# Side-chain replacements in a minibinder against a DUF664 protein

An aspartate stood out on the target, a DUF664 domain-containing protein from Lysinibacillus telephonicus. It sat in a helix beside a hydrophobic patch, where the starting 91-residue minibinder met it with an arginine, a lysine and a phenylalanine. All structures and binding outcomes here were computed, and none came from an assay.

Target sequence: MDRHEYEWVKQTRQILLDQCKELSDNDFTKELGFGFQSIRESLIHVAGCYHAWLGSFVLSQTTTHLLTREVINDMQIEDIHSYFQQADIYVETVFEQFADKFDEVIEKELSWKEDSLVVRKTPHQLLIHSITHEFHHKGQIVAMLRLLGYIPKNTDILGLAE

Starting binder: RTTKERLIEKARKRLSEEQFERFAELLKIDDPSDDDIKEMEDLVSGDDGVSIFFYLYLASVTGDPEYFDKFMEKVSSAAKSKEFEVVYPNV

Co-folded model of the target and the binder:
Amino acid sequence: MDRHEYEWVKQTRQILLDQCKELSDNDFTKELGFGFQSIRESLIHVAGCYHAWLGSFVLSQTTTHLLTREVINDMQIEDIHSYFQQADIYVETVFEQFADKFDEVIEKELSWKEDSLVVRKTPHQLLIHSITHEFHHKGQIVAMLRLLGYIPKNTDILGLAE
Amino acid sequence: RTTKERLIEKARKRLSEEQFERFAELLKIDDPSDDDIKEMEDLVSGDDGVSIFFYLYLASVTGDPEYFDKFMEKVSSAAKSKEFEVVYPNV
Repeated sequence: MDRHEYEWVKQTRQILLDQCKELSDNDFTKELGFGFQSIRESLIHVAGCYHAWLGSFVLSQTTTHLLTREVINDMQIEDIHSYFQQADIYVETVFEQFADKFDEVIEKELSWKEDSLVVRKTPHQLLIHSITHEFHHKGQIVAMLRLLGYIPKNTDILGLAE
Repeated sequence: RTTKERLIEKARKRLSEEQFERFAELLKIDDPSDDDIKEMEDLVSGDDGVSIFFYLYLASVTGDPEYFDKFMEKVSSAAKSKEFEVVYPNV
């Protein structure tokens, strides 16, 4: 996994974020009875995974990724874009600082969970986890868009131009 | 709607009329000075809801990780005061 492959991930995400800017506030926040309930919650959760595993666990640049209910309820698509921008900075920092340690095990407790078991994972595994986690929840977000009456844009890697 | 426009809406609801008018005036500056930023900081410092999104806005427009750190610090501080409820998603 390298910077070029991550650029494709970011490009597919930007298509989804751009479509989400066109949603009404009601549709963006409507609870739909599955997954993380709304498009807003799902997007925040996707970005939060990068913050947790890369920003906190790998890089120790933050002690937590946790947001409050009040902040989450007040976030809109532009705020979520900023939250993803910081997640992308963590990914780039991992590529820069862990190039020679990408497959070395990091062994420590989670800083955000009391009484956590010791986690043994490599930066490579956690980057792949975060990316696959994004695509997993993107499938749920696409389903939410359809339930709300929108035609989802193509956000697959092979949907990218050229 | 932009992050700036959302921040203005939030400030209008939560700041005094005088504080809001000055804050909104400063936000119109395309390339604010350090003194302008400091004044905006002081105007919103008494309201966690506005301060949190002010720092997120600054992080977005400047690309400076210091402002994102201030955003997270404010989120954590508001949570410790029990004014804001932390969410524990499974990541």

## A79G/E83Q

The A79G/E83Q mutant, built from the starting design, was predicted to bind neither more strongly nor more weakly. Binder A79 in helix 5 only grazed target T68, as loop residue E83 did target E70. Their replacements were equally peripheral, and neither was kept.

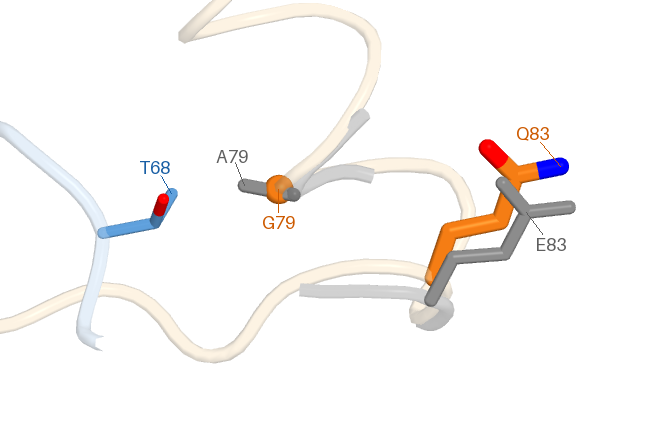
A79G/E83Q near target T68, with old side chains in gray, new ones in orange and target residues in blue. These views use one predicted model apiece and draw its polar contacts as dashes; the text counts only contacts that most of the models share.

## K10H/V87T

With K10H/V87T in place, predicted binding fell sharply. Binder K10 in helix 1 had formed a salt bridge with target D74. V87, in the C-terminal loop, had paired its backbone with target L67 and nestled against T68, R69 and I72. The mutant could not be placed reliably, so lost charge and added polarity were only plausible causes.

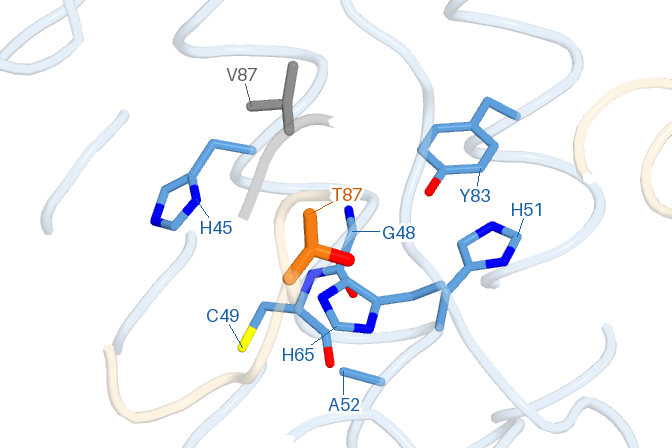
V87T laid onto the earlier design's pose, with target residues including H45, H51, H65 and Y83.

## K10R/Y88K

K10R/Y88K did essentially nothing to modelled binding. Binder R10 kept the salt bridge to target D74, added one to D79 and hydrogen-bonded to the D74 backbone. In the terminal loop, K88 gave up the tyrosine's contact with target L66. Gains and losses may have cancelled, or both may have been minor.

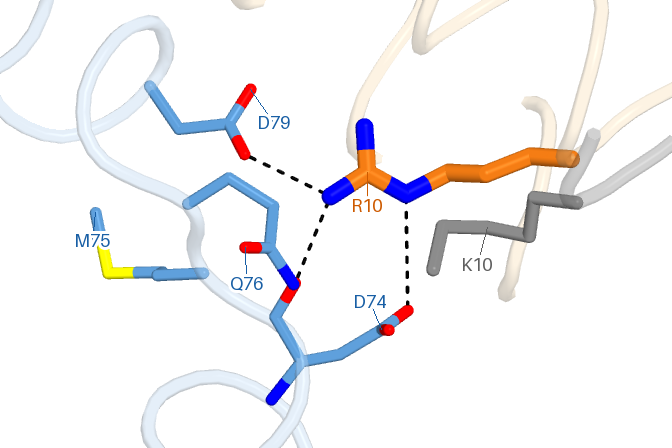
K10R beside target D74, M75, Q76 and D79.

## D35E/Y88K

In the prediction, D35E/Y88K looked like neither a better nor a worse binder than the starting design. Binder position 35, in helix 3, had no lasting target contact with either acid. K88 merely brushed target L66 and W112, suggesting that the tyrosine's packing against L66 was dispensable.

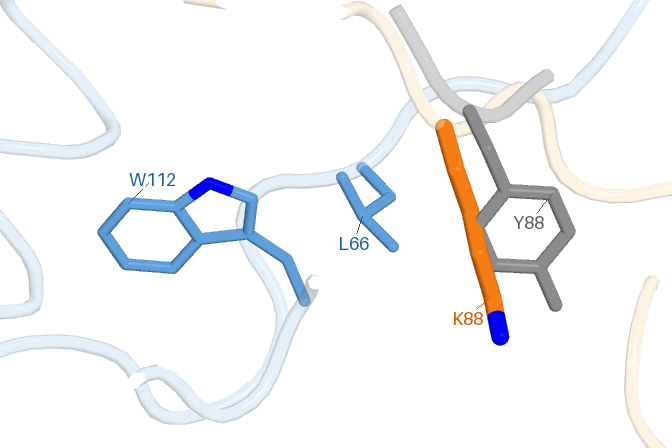
Y88K with target L66 and W112.

## T3P/E85D

For T3P/E85D, computed binding stayed put. Near the binder's N-terminus, proline rested against target E78, which threonine had only skimmed. In the terminal loop, D85 sat close to the like-charged target E70 but preserved the hydrogen bonds to R69 and E70. Those used the binder's backbone, which may explain why a shorter side chain was tolerated.

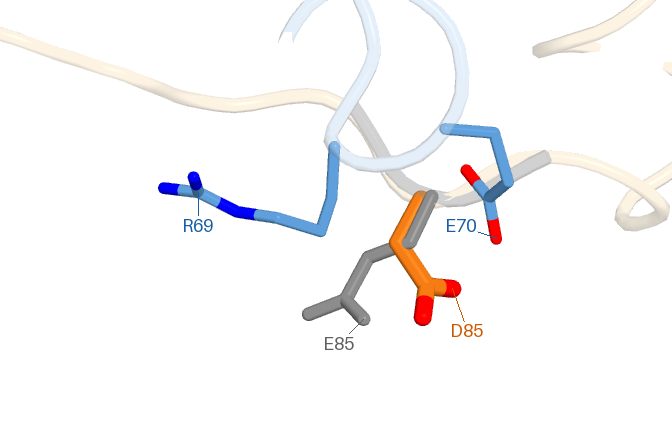
E85D beside target R69 and E70.

## I52T/Y88K

Against the best design so far, still the starting one, I52T/Y88K likely lost on predicted binding. Binder I52 in helix 4 had covered target V71, which the smaller, more polar threonine hardly reached. K88 retained contact with target L66. Since Y88K had been tolerated in other pairs, lost hydrophobic packing at position 52 was the likelier cause.

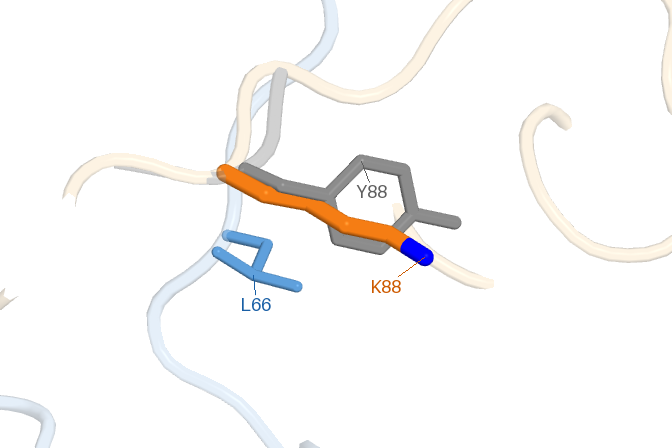
Y88K next to target L66.

## F84L/Y88K

Also built from the starting design, F84L/Y88K was modelled as neither the stronger nor the weaker binder. Binder loop residue F84 had lain across target T68, E70 and V71, whereas leucine only grazed E70. K88 made glancing contacts, and binder E85 lost its hydrogen bonds to target R69 and E70. The contacts did not explain the tie.

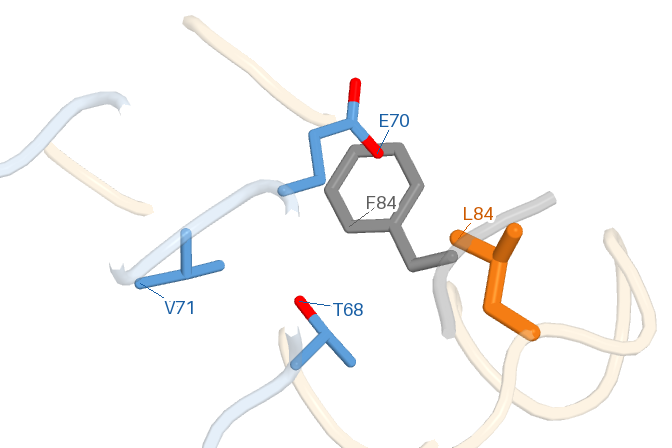
F84L with target T68, E70 and V71.

## F53H/E85D

With F53H/E85D in place, expected binding fell. Binder F53 in helix 4 had spanned target V71, D74, M75 and D79, while histidine engaged only D74, albeit with a hydrogen bond. D85 kept its backbone pairing with target R69 but not the bond to E70. Given the earlier tolerance of E85D, the smaller, polar ring was the probable problem.

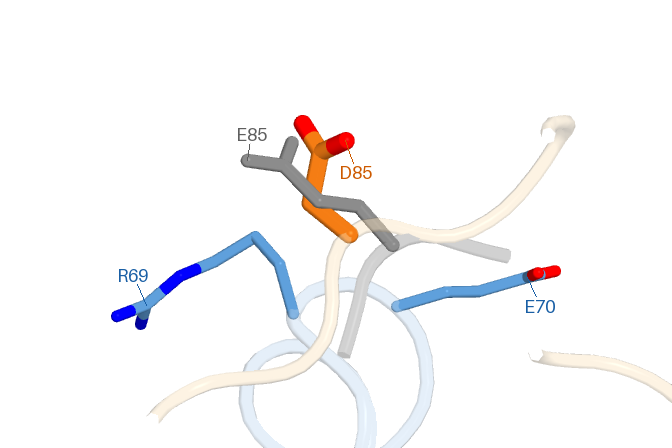
E85D shown with target R69 and E70.

## R6P/N90Q

What R6P/N90Q did to predicted binding was improve it greatly. In binder helix 1, proline gave up arginine's salt bridges to target D74 and D79, stayed against Q76 and reached E78. Binder K10 switched its salt bridge from target D74 to D79 and hydrogen-bonded to the D74 backbone. Near the C-terminus, the Q90 backbone bonded to target H45, which N90 had scarcely touched.

Removing arginine may have let K10 settle better, and the tail may have gained an anchor, but neither replacement was tested alone. Both were carried forward in the new best design so far.

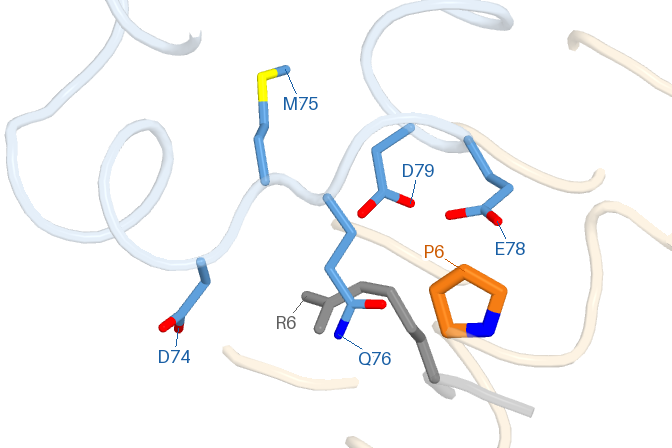
R6P among target D74, M75, Q76, E78 and D79.

## E85K/Q90L

For E85K/Q90L, computed binding went down steeply. Binder K85 lost the backbone pairing with target R69, L90 lost the bond to target H45, and the pose shifted. Lysine near R69 could have been repulsive, and leucine may have unsettled the tail. Even backbone contacts can depend on how side chains position a loop.

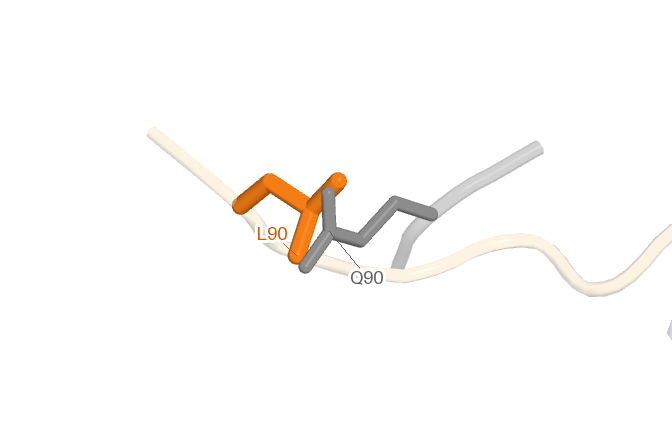
Q90L with the old binder laid onto the new pose, and no target residue close enough to draw.

## F53M/F84Q

Against the best design so far, F53M/F84Q likely lost on predicted binding, and by a wide margin. Binder M53 touched target D74 but abandoned V71, M75 and D79. Q84 stayed against target T68 and traded packing for a hydrogen bond at E70. A flexible methionine seemed a poor substitute for a broad ring, although F84Q may have shared the blame.

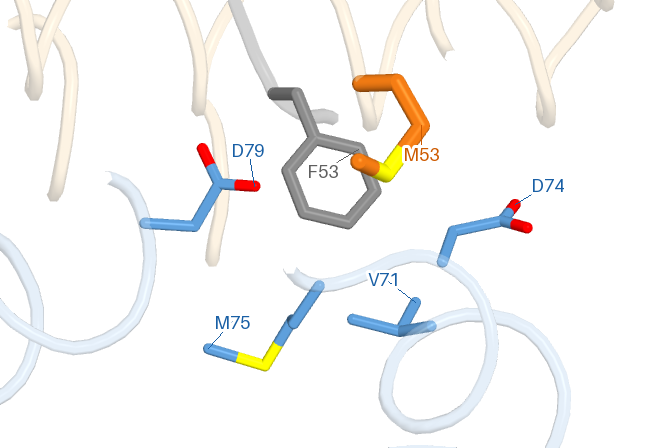
F53M with target V71, D74, M75 and D79.

## F68M/V86N

The F68M/V86N mutant, built from the best design so far, was predicted to be the weaker binder. Binder F68 in helix 5 had fitted against target H51, Y83 and Q86, and methionine retained only Q86. Loop residue N86 of the binder largely lost valine's contact with target L66, and the pose moved. Either loss of nonpolar packing could have been responsible.

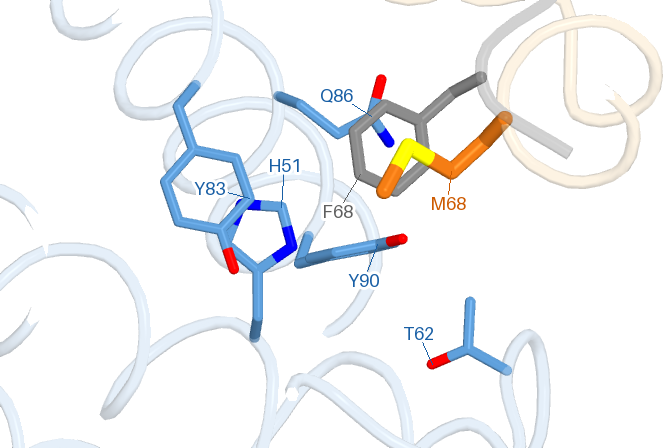
F68M among target H51, T62, Y83, Q86 and Y90.

## F53M/P89N

With F53M/P89N in place, modelled binding fell. Binder position 89, in the terminal loop, lay against target F36 as either residue, while M53 again kept only target D74. This pointed once more to the missing phenylalanine, though removing proline could also have loosened the loop.

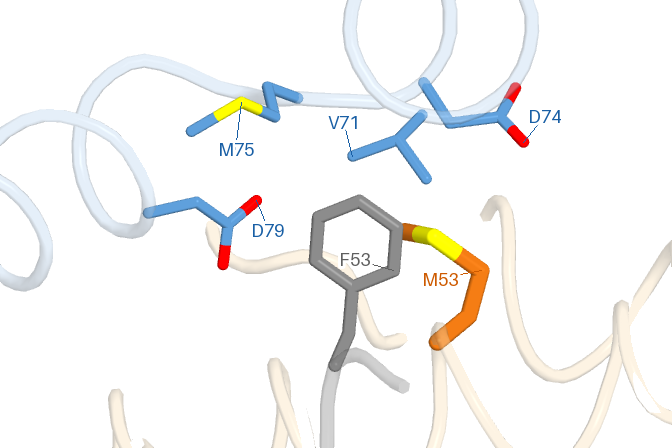
F53M beside target V71, D74, M75 and D79.

## K10S/Y88H

K10S/Y88H reduced predicted binding greatly. Serine at binder position 10 lost lysine's hold on target D74 and D79, and H88 only skimmed target L66, where tyrosine had packed. Binder I52 also left target V71. Because position 88 had tolerated lysine, losing the long, positive side chain at position 10 was the more convincing explanation.

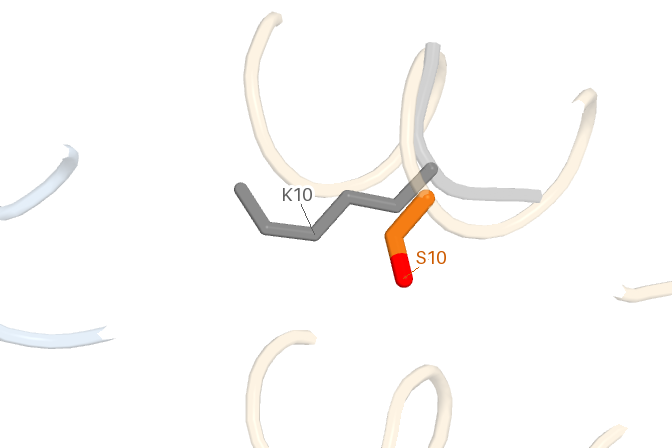
K10S with the old binder laid onto the new pose, and no target residue near enough to draw.

## R1Y/L56I

In the model, R1Y/L56I looked like a worse binder than the best design so far. At the binder's N-terminus, tyrosine removed a salt bridge to target E78 and a like-charge encounter with K21. It hydrogen-bonded to target L17 and D18 and spread over K21, I77, E78 and H81. In helix 4, I56 kept target S82 but exchanged D79 for Y83. The lost salt bridge or a beta-branched residue in the helix may have outweighed the added contacts.

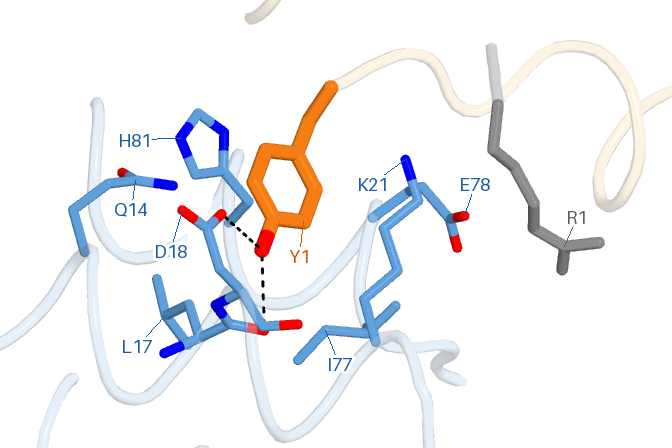
R1Y with the old binder laid onto the new pose, near target residues including L17, D18, K21 and E78.

## G49L/D69N

Against the best design so far, G49L/D69N likely won on predicted binding. Binder G49 in helix 4 had made no lasting contact, whereas leucine lay against target E70 and V71, extending the surface covered by binder I52 and F53. Binder E85 regained its backbone hydrogen bond to target E70. In helix 5, D69 had grazed target Q61, and N69 remained marginal near Q61 and T62. The new hydrophobic packing was a plausible cause, though it was not isolated. Both replacements were kept.

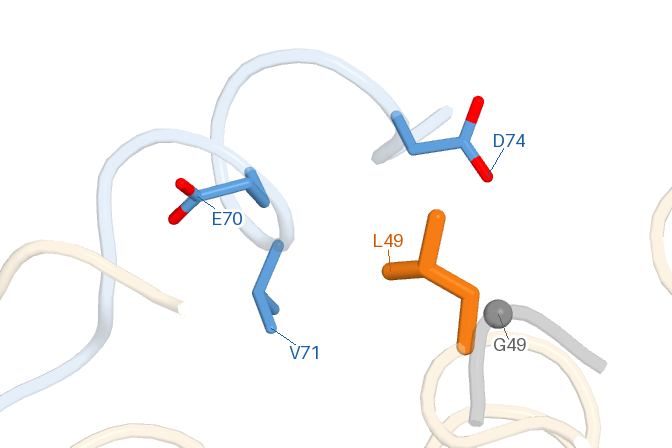
G49L with target E70, V71 and D74.

## The design carrying R6P/G49L/D69N/N90Q

The best design overall carried R6P/G49L/D69N/N90Q. It was predicted to bind far better than the starting design, with a confidently modelled interface.

Final binder: RTTKEPLIEKARKRLSEEQFERFAELLKIDDPSDDDIKEMEDLVSGDDLVSIFFYLYLASVTGDPEYFNKFMEKVSSAAKSKEFEVVYPQV

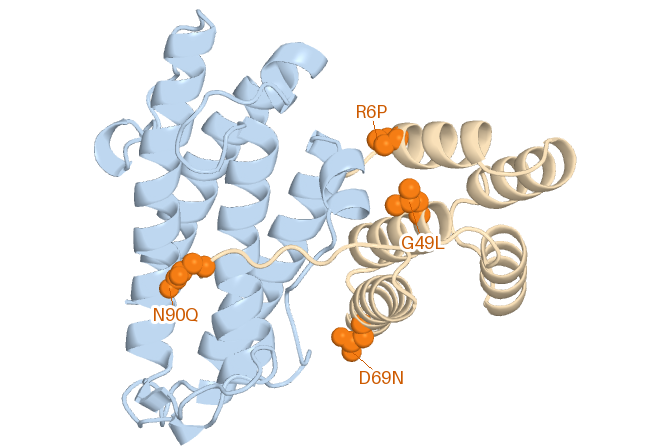
The whole final complex, with the target pale blue, the binder pale orange and side chains that differ from the start as orange spheres.

## What this target wanted from a binder

The predictions favored a long, positive side chain at binder position 10, lysine or arginine, facing target D74 and D79. They also favored hydrophobic cover around target V71 from binder L49, I52 and F53, and an aromatic F68 against target H51 and Y83. Binder P6 with Q90, and L49 with N69, were supported only as pairs.

In the binder's terminal loop, the favored arrangement had nonpolar V86 and V87 and backbone hydrogen bonds to target L67, R69 and H45. Binder position 88 accepted lysine, 85 aspartate and 84 leucine.

With the caveat that every mutant carried paired replacements, the predictions argued against removing the charge at binder position 10, replacing the phenylalanines at 53 or 68, putting polar side chains at 52, 86 or 87, and making E85K/Q90L or R1Y/L56I.